The target was a DsrE/DsrF-like family protein from Planctomycetia, possibly a single domain of it, and the starting design was a 67-residue minibinder.

Target sequence: MLFRVMFLATLLLPLAQSSARADDAKPAGDKQQVVVHLSHFTDDLHRCFMALKVANLMQEHGAEVTIFLDLEGVRLAERRQSLDLTWGPDSPTLSTHYDSFTEGGGKVVVCPHCAKSARIGDGALKRNAEIATMPSLGKMLMDADKIMDY

Starting design: QSHLARQLKQQLKNLKDSDDPEQQARNVINFLVHTARNYPDLLEEVLRLLQWFVREVARIILDRAQQ

Predicted structure:
């Protein structure tokens, strides 16, 4: 009788230790950090629509979302560039998707080298858009839980 | 044919089925004007595409007005 009880107690200890690994779970209140990367503009407007729609979708599901723009994508963030295009008849415009994203707290981050090449300064960007520094860009990308490319 | 020309052909398809084709056409024209200002190296292409786009829009709107 004593040996059977000791044997059962020994077998249960590994299961208790396995439960201890759940303590490494992400702290309560942490949102998923999602980066939506977009490298296109006039060369592929459809990708612009998809990137903005997916960014809004992830935000609606509780993620903290940043849109990262480089290459041709940086021009999407120019203040004096209209985004009042649709992709289907009478569908929401790209500007509607942008405004919905930023009104929901979404941020837009622009590659500093690509902005410089495009002659886009900080004062020339749309709402909630900023030119990153290389250190802040690196940290954002390394801290992301998900990165989606468009 | 250029990447921008392909994008504009999609915009023309949208216009054929739009409830307000004149407003959508104005929005595309405004986009092109901004693009010409912001992309100096594309100015000649954008101006040529703008001329073509306006002619196609006029054809679509007039055809729909006869229905």
């Amino acid at each position: 009788m004593l040996f059977r009880v000791m044997f059962l107690a020994t077998l249960l200890l590994p299961l208790a230790q396995s439960s201890a690994r759940a303590d490494d779970a992400k702290p309560a209140g942490d949102k998923q950090q999602v980066v939506v990367h977009l490298s296109h503009f006039t060369d592929d407007l459809h990708r612009c629509f998809m990137a903005l729609k997916v960014a809004n979708l992830m935000q609606e599901h509780g993620a903290e979302v940043t849109i990262f723009l480089d290459l041709e994508g940086v021009r999407l963030a120019e203040r004096r560039q209209s985004l009042d295009l649709t992709w289907g008849p009478d569908s929401p415009t790209l500007s509607t998707h942008y405004d919905s994203f930023t009104e929901g707290g979404g941020k837009v981050v622009v590659c500093p080298h690509c902005a410089k090449s495009a002659r886009i300064g900080d004062g020339a960007l749309k709402r909630n858009a900023e030119i990153a520094t290389m250190p802040s860009l690196g940290k954002m990308l390394m801290d992301a839980d998900k990165i989606m490319d468009y | 044919q250029s990447h921008l020309a392909r994008q504009l052909k999609q915009q023309l398809k949208n216009l054929k089925d739009s409830d307000d084709p004149e407003q959508q056409a104005r929005n595309v024209i405004n986009f092109l004007v901004h693009t010409a200002r912001n992309y100096p190296d594309l100015l000649e292409e954008v101006l040529r595409l703008l001329q073509w786009f306006v002619r196609e829009v006029a054809r679509i709107i007039l055809d729909r007005a006869q229905q």

All structures and outcomes were computed, with each edit judged from a predicted complex rather than by experiment. Residues named below are the binder's up to position 39 and the target's from 41 onward.

The binder laid two helices across a site made mostly of loops. On helix 1, Gln7 met target Asp44 and Leu45, Gln10 lay against Trp87, and Gln11 and Asn14 hydrogen-bonded to the backbone around Thr86. Ser18 and Asp19, in the connecting loop, reached target Asp90. On helix 2, Phe31 sat among target Phe41, Thr42, Leu45, Gln81 and Leu85, while His34, Arg37, Asn38 and the adjoining Tyr39 made polar contacts between Arg75 and Ser82. This design was the first lead, and each variant was built on and compared with the current lead.

## Variant 1: Asn27Gln

Once Asn27Gln was made in helix 2, the predicted interaction was severely undermined. The longer amide still rested on target Asp84, and Gln7 gained contact with Trp87, but Asp17 left Pro89, and Ser18 and Asp19 lost their hydrogen bonds to Asp90. The extra length may have displaced the binder's loop.

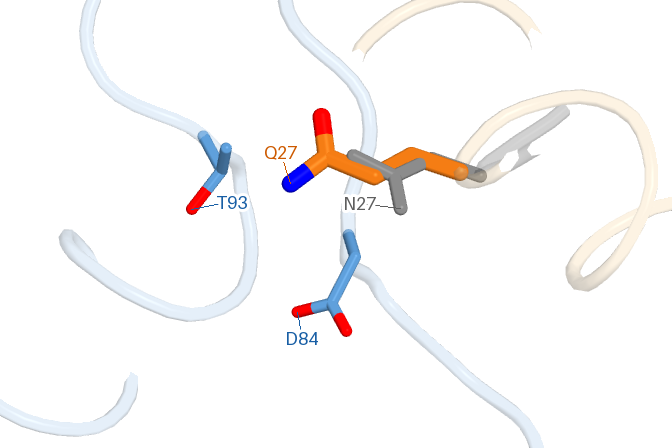
Asn27Gln near target Asp84 and Thr93, with the old side chain gray, the new one orange and target residues blue. Only one of the repeated predictions is pictured each time, with dashes for its possible hydrogen bonds; the text goes by what most predictions agree on, which may be fewer bonds.

## Variant 2: Ser18Trp

Per the model, Ser18Trp probably lowered affinity sharply. The small loop serine had hydrogen-bonded to target Asp90, whereas the indole lay over Gly88 and Pro89. Asp19 lost its hold on Asp90 and Asn14 left Gly88, suggesting that the ring crowded this turn. A new bond from Asn27 to the Asp84 backbone did not compensate.

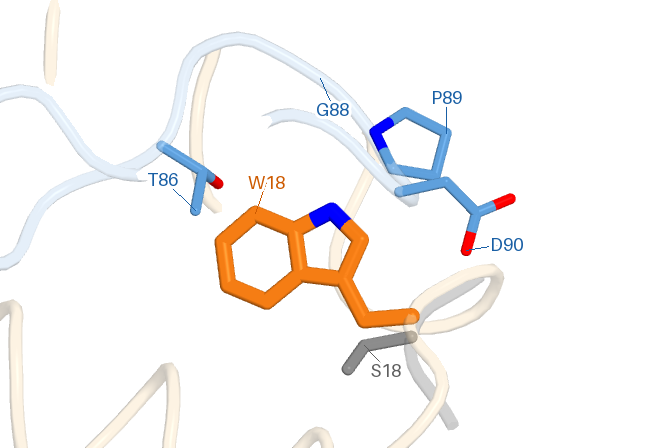
Ser18Trp beside target Thr86, Gly88, Pro89 and Asp90.

## Variant 3: Phe31Leu

Phe31Leu was expected to weaken binding greatly. Phenylalanine had occupied the largely hydrophobic patch around target Phe41, Leu45 and Leu85, and with leucine the binder could not be placed reliably. A smaller, branched side chain presumably covered too little of that patch.

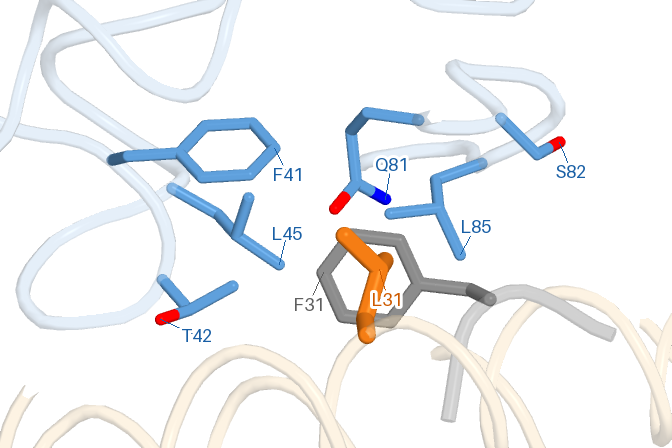
Phe31Leu with target Phe41, Thr42, Leu45, Gln81, Ser82 and Leu85.

## Variant 4: Gln11Leu

Gln11Leu appeared to impair modelled binding severely. The helix 1 glutamine had hydrogen-bonded to the backbone of target Thr86, which a leucine side chain cannot do, and no dependable binding arrangement emerged. That bond may help hold helix 1 in register.

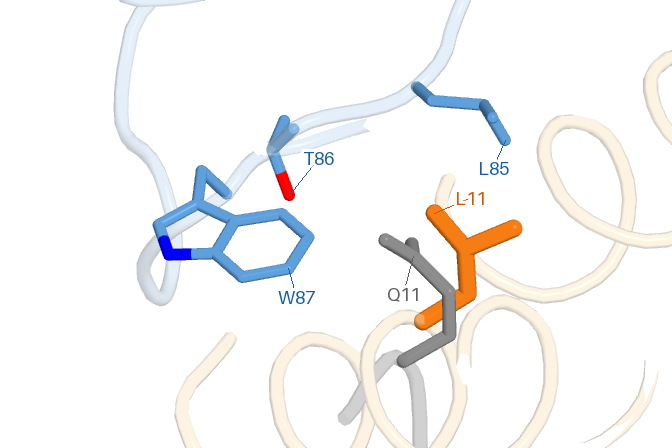
Gln11Leu, overlaid on the earlier design's pose, near target Leu85, Thr86 and Trp87.

## Variant 5: Asn30Gln/Tyr39Asn

With Asn30Gln/Tyr39Asn in place, the predicted interaction was strengthened. Asn30 had only grazed target Ser82, and the longer glutamine settled against it. Asn39 stayed in contact with Arg75 without the tyrosine's hydrogen bond, and the Phe31 backbone gained a bond to Gln81. Helix 2 may have seated more closely, though neither edit could be credited alone. Both were carried forward in the new lead.

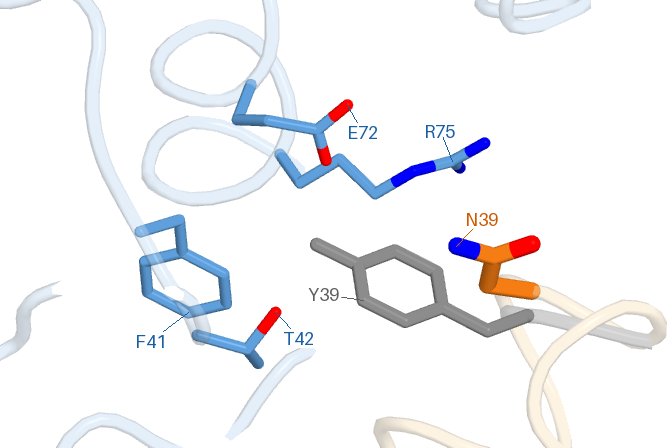
Tyr39Asn with target Phe41, Thr42, Glu72 and Arg75.

## Variant 6: Phe31Trp

According to the model, Phe31Trp probably boosted affinity. The indole kept the contacts with target Phe41, Thr42, Leu45 and Leu85, and the backbone bond to Gln81 survived, although packing against Gln81 did not. Gln7 gained a hydrogen bond to the Asp43 backbone and Gln24 one to Thr86, while Leu4 drew away from Thr42. The broader ring plausibly filled the patch well, and this variant became the current lead.

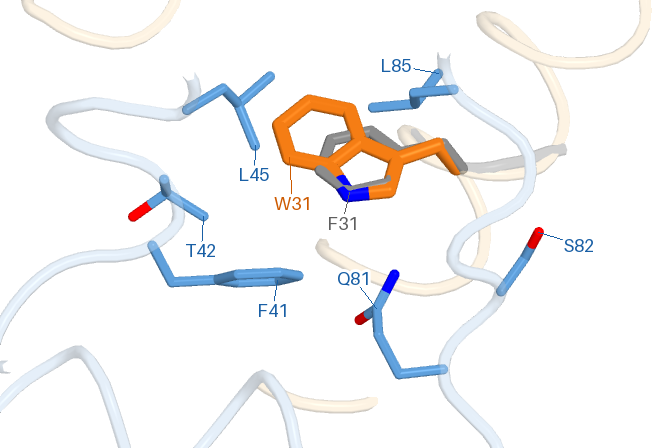
Phe31Trp among target Phe41, Thr42, Leu45, Gln81, Ser82 and Leu85.

## Variant 7: Asn14Ile

The expectation for Asn14Ile was stronger binding. In the current lead, this helix 1 asparagine touched target Gly88 and Pro89 but no longer made its original backbone hydrogen bonds. Isoleucine kept both contacts and added Trp87. A nonpolar side chain likely suited these ring surfaces better than an amide with no partner, and the edit was carried forward.

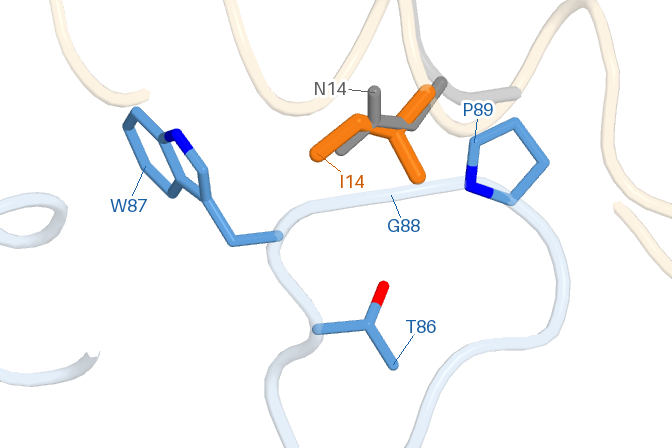
Asn14Ile against target Thr86, Trp87, Gly88 and Pro89.

## Variant 8: Gln11Tyr/Gln24Met

Gln11Tyr/Gln24Met appeared to damage predicted binding badly, and the binder's placement became uncertain. The edits removed the glutamine that bonded to the target Thr86 backbone and another, in helix 2, that by now only skimmed Thr86 and Asp90. Variant 4 made position 11 the likelier cause, but methionine may have contributed.

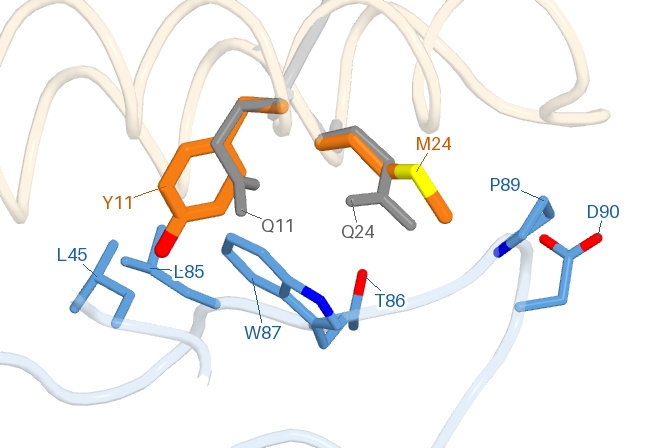
Gln11Tyr/Gln24Met, overlaid on the earlier design's pose, with target Leu45, Leu85, Thr86, Trp87, Pro89 and Asp90.

## Variant 9: Asp19Glu

After Asp19Glu, the predicted interaction was preserved as in the current lead. Both acids touched target Asp90, bonded to it through the binder's backbone and placed a negative charge beside it. A backbone bond need not depend on side-chain length, which may explain the tolerance. The edit was not kept.

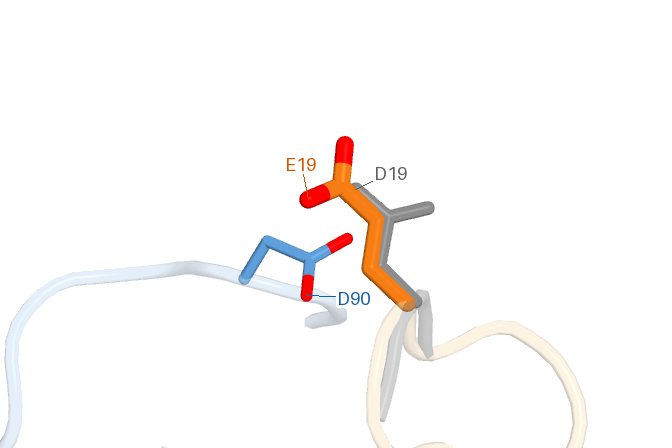
Asp19Glu next to target Asp90.

## Variant 10: Gln10Val/Ile14Val

The model indicated that Gln10Val/Ile14Val probably cut affinity substantially. Val10 still touched target Trp87, but Val14 reached only Gly88, giving up Trp87 and Pro89, and Asp19 lost contact with Asp90. Shorter side chains may have left this end of the interface poorly supported, although the two edits were not separated.

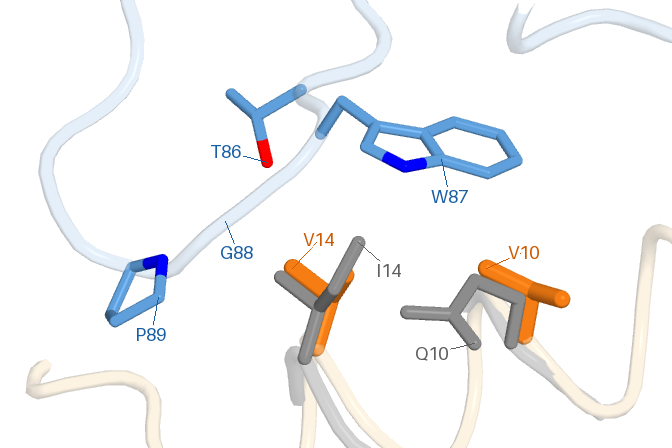
Gln10Val/Ile14Val with target Thr86, Trp87, Gly88 and Pro89.

## Variant 11: Asn38Leu

Asn38Leu was expected to leave binding essentially unchanged. At the end of helix 2, Asn38 had touched target Glu78 and made hydrogen bonds with Arg75, Arg80 and Gln81. Leucine lost those bonds but nestled against Glu78, Arg80 and Gln81, so packing apparently could replace polar contacts here. The lead retained asparagine.

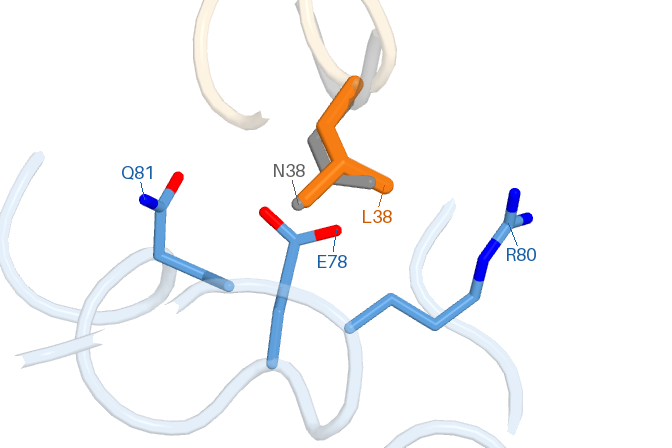
Asn38Leu beside target Glu78, Arg80 and Gln81.

## Variant 12: Gln11Tyr/Trp31Tyr

Gln11Tyr/Trp31Tyr appeared to impair computed binding heavily, leaving no trustworthy arrangement of the complex. It replaced both the amide bonded to the target Thr86 backbone and the indole in the hydrophobic patch. Since the earlier replacements of Gln11 had fared similarly, this variant said little about tyrosine at position 31.

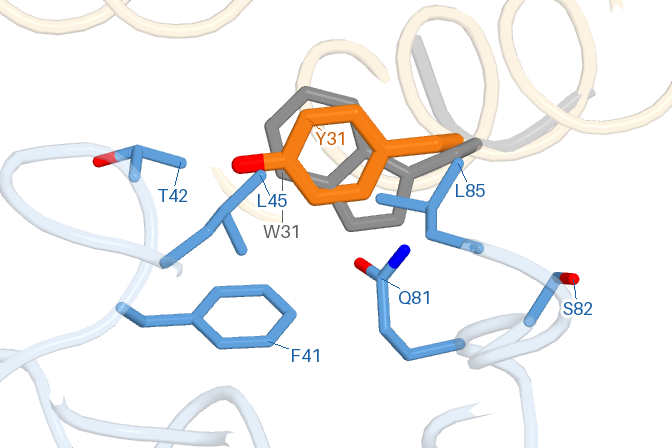
Trp31Tyr, overlaid on the earlier design's pose, with target Phe41, Thr42, Leu45, Gln81, Ser82 and Leu85.

## Variant 13: His34Gln

Once His34Gln was introduced in helix 2, the modelled interaction held at about the current lead's level. Glutamine kept the histidine's contacts with target Gln81 and Ser82 and its bond to the Ser82 backbone, but not the bond to the Arg80 backbone. That last bond seemed dispensable. The edit was not adopted.

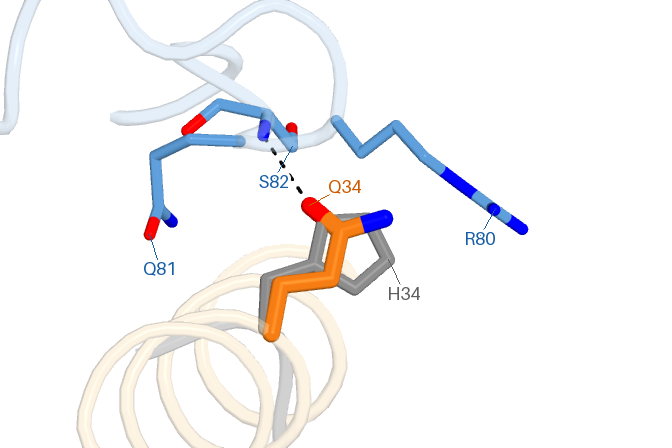
His34Gln along target Arg80, Gln81 and Ser82.

## Variant 14: Trp31Phe

Per the model, Trp31Phe probably made little difference to affinity. Phenylalanine reproduced the indole's contacts with target Phe41, Thr42, Leu45 and Leu85, though Gln7 lost its bond to the Asp43 backbone. The advantage of tryptophan in variant 6 thus did not recur with Ile14 present, and the contacts did not explain why. Trp31 stayed in the lead.

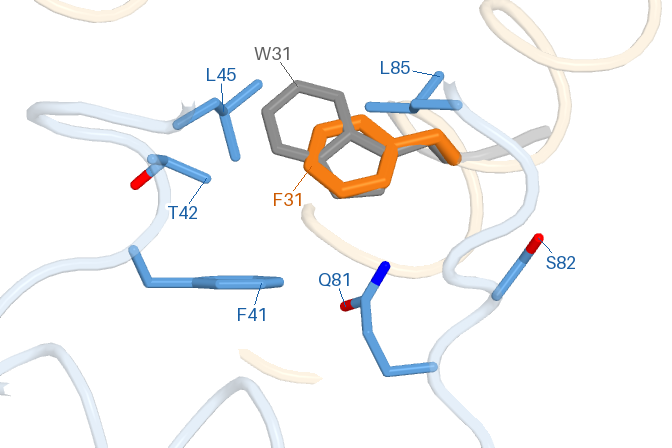
Trp31Phe among target Phe41, Thr42, Leu45, Gln81, Ser82 and Leu85.

## Variant 15: Ile14Leu/Thr35Glu

Much weaker binding was predicted for Ile14Leu/Thr35Glu. The binder moved on the target, and Leu14 only brushed Thr86 instead of covering Trp87, Gly88 and Pro89. Thr35 had been at the fringe of Thr42 and Gln81, where glutamate found no lasting partner. Gln7 also lost Asp43 and Asp44, and Asp17 lost Pro89. Either the altered branching or the new charge could have caused the movement.

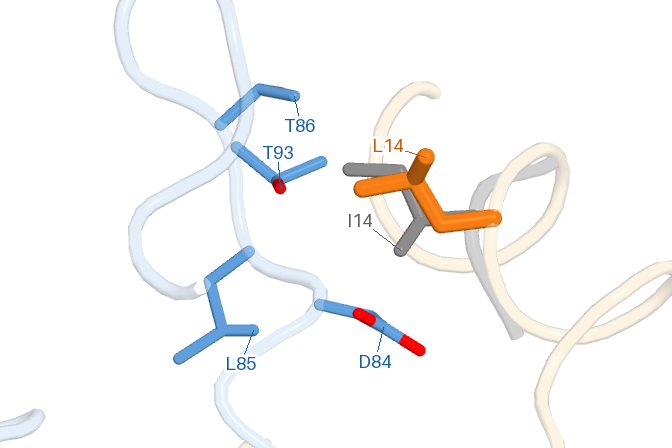
Ile14Leu, with the old binder overlaid on the new pose, near target Asp84, Leu85, Thr86 and Thr93.

## Variant 16: Gln10Arg/His34Ser

Gln10Arg/His34Ser appeared to have no real effect on predicted binding. Arginine lay against target Trp87 as glutamine had, and Ser34 bonded to Gln81 and the Ser82 backbone while losing Arg80. Binder Arg6 gained a bond to the Asp43 backbone, whereas Asn27, Trp31 and Asn38 lost bonds to Asp84, Gln81 and Arg80, respectively. Gains and losses may have balanced, and the lead was unchanged.

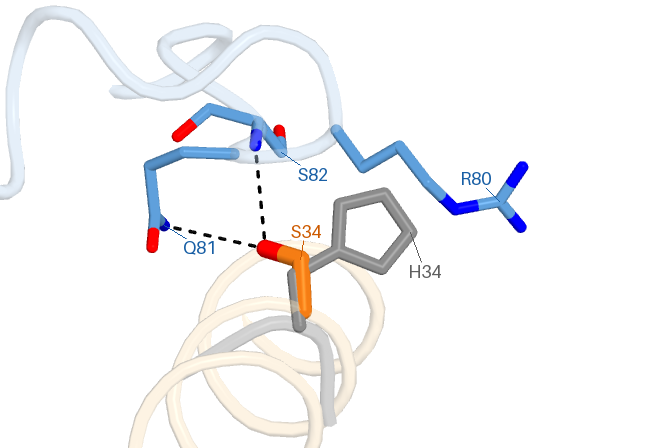
His34Ser beside target Arg80, Gln81 and Ser82.

## Variant 17: Ile14Ala/Ser18Ala

With Ile14Ala/Ser18Ala, the predicted interaction was weakened. Neither alanine kept a persistent contact with the target, Asp17 left Pro89, and Asp19 lost its bond to Asp90. Ser18 had been only marginally engaged in the current lead, so losing the isoleucine's cover of Trp87, Gly88 and Pro89 was the more plausible cause, though unproven.

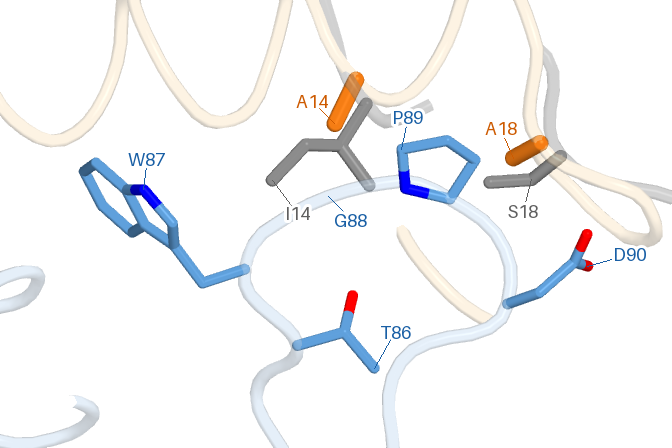
Ile14Ala/Ser18Ala with target Thr86, Trp87, Gly88, Pro89 and Asp90.

## Variant 18: Leu4His/Ile14Tyr

By the model's account, Leu4His/Ile14Tyr probably reduced affinity greatly. His4 bonded to target Thr42, which leucine had scarcely reached, and Tyr14 kept the isoleucine's contacts while bonding to the Gly88 backbone. Ser18 and Asn39 also gained bonds, to Asp90 and Arg75. However, Trp31 lost Phe41 and its backbone bond to Gln81. One or both new rings may have unseated Trp31 at a cost that the added hydrogen bonds could not repay.

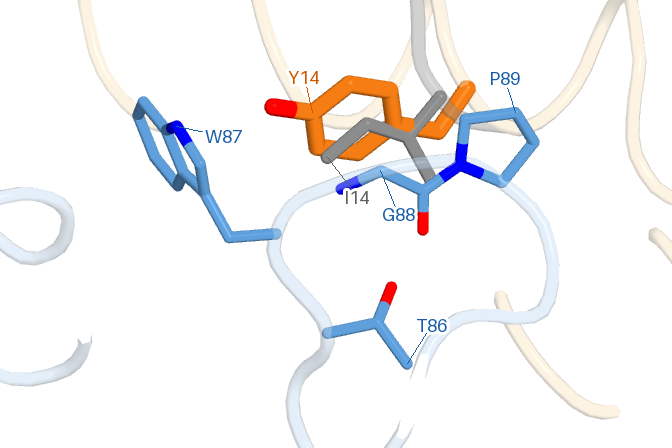
Ile14Tyr against target Thr86, Trp87, Gly88 and Pro89.

## Variant 19: Asn38Arg

Asn38Arg was expected to weaken binding. Arginine formed a salt bridge with target Glu78 and reached the backbone of Ala118 and Arg119, while Thr35 met Thr42 and Asn39 bonded to Arg75. It also gave up the asparagine's hydrogen bonds and brought a positive charge near Arg75. Because leucine had lost the same bonds harmlessly, charge repulsion or excess length was the likelier explanation.

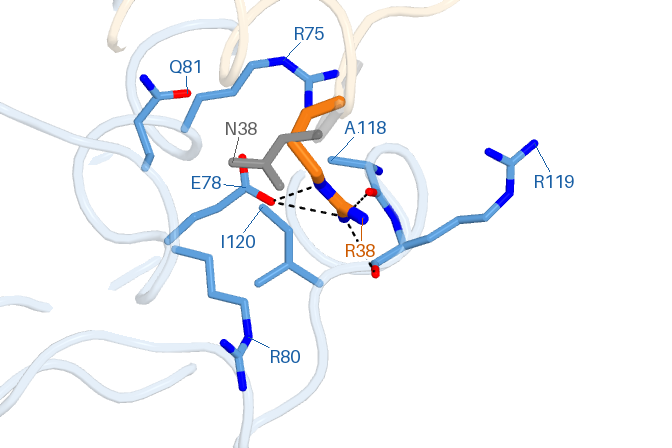
Asn38Arg with target Arg75, Glu78, Arg80, Gln81, Ala118, Arg119 and Ile120.

## The final design and what the target favors

The best design overall was variant 7, carrying Asn14Ile/Asn30Gln/Phe31Trp/Tyr39Asn. Its interface was modelled with confidence, and it was predicted to bind far better than the starting design.

Final design: QSHLARQLKQQLKILKDSDDPEQQARNVIQWLVHTARNNPDLLEEVLRLLQWFVREVARIILDRAQQ

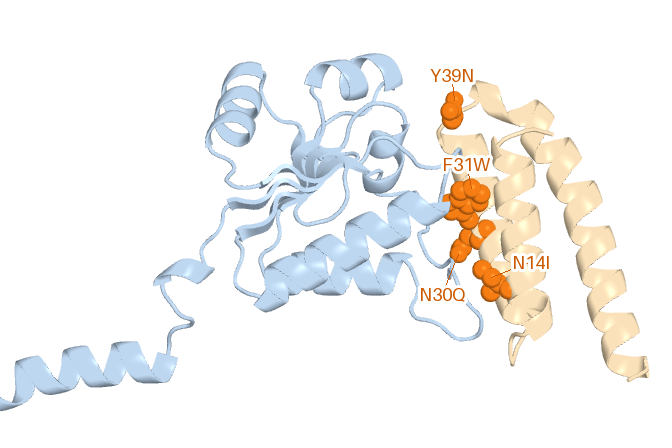
The whole final complex, with the target pale blue, the binder pale orange and side chains that differ from the start as orange spheres.

The predictions favored an interface carried by binder positions 31, 11 and 14. Position 31 called for an aromatic ring, tryptophan or phenylalanine rather than leucine, against target Phe41, Thr42, Leu45 and Leu85. Position 11 favored glutamine bonded to the Thr86 backbone, as every variant without it lost a reliable placement. Position 14 did best with isoleucine across Trp87, Gly88 and Pro89, although valine, leucine, alanine and tyrosine were tried only alongside other edits. Gln30, against target Ser82, and Asn39, against Arg75, were favored as a pair.

Other positions were more forgiving. Position 34 accepted glutamine or, together with Arg10, serine, both still bonded to the target Ser82 backbone. Position 19 took either acid, and position 38 took asparagine or leucine.

The predictions argued against lengthening Asn27, putting a bulky ring at position 18, or placing arginine at position 38 beside target Arg75. They also favored preserving the bond from the binder's Asp19 backbone to target Asp90, whose loss accompanied several declines. Extra hydrogen bonds or a salt bridge did not by themselves improve predicted binding, which seemed to depend more on keeping the central aromatic ring and helix 1 properly seated.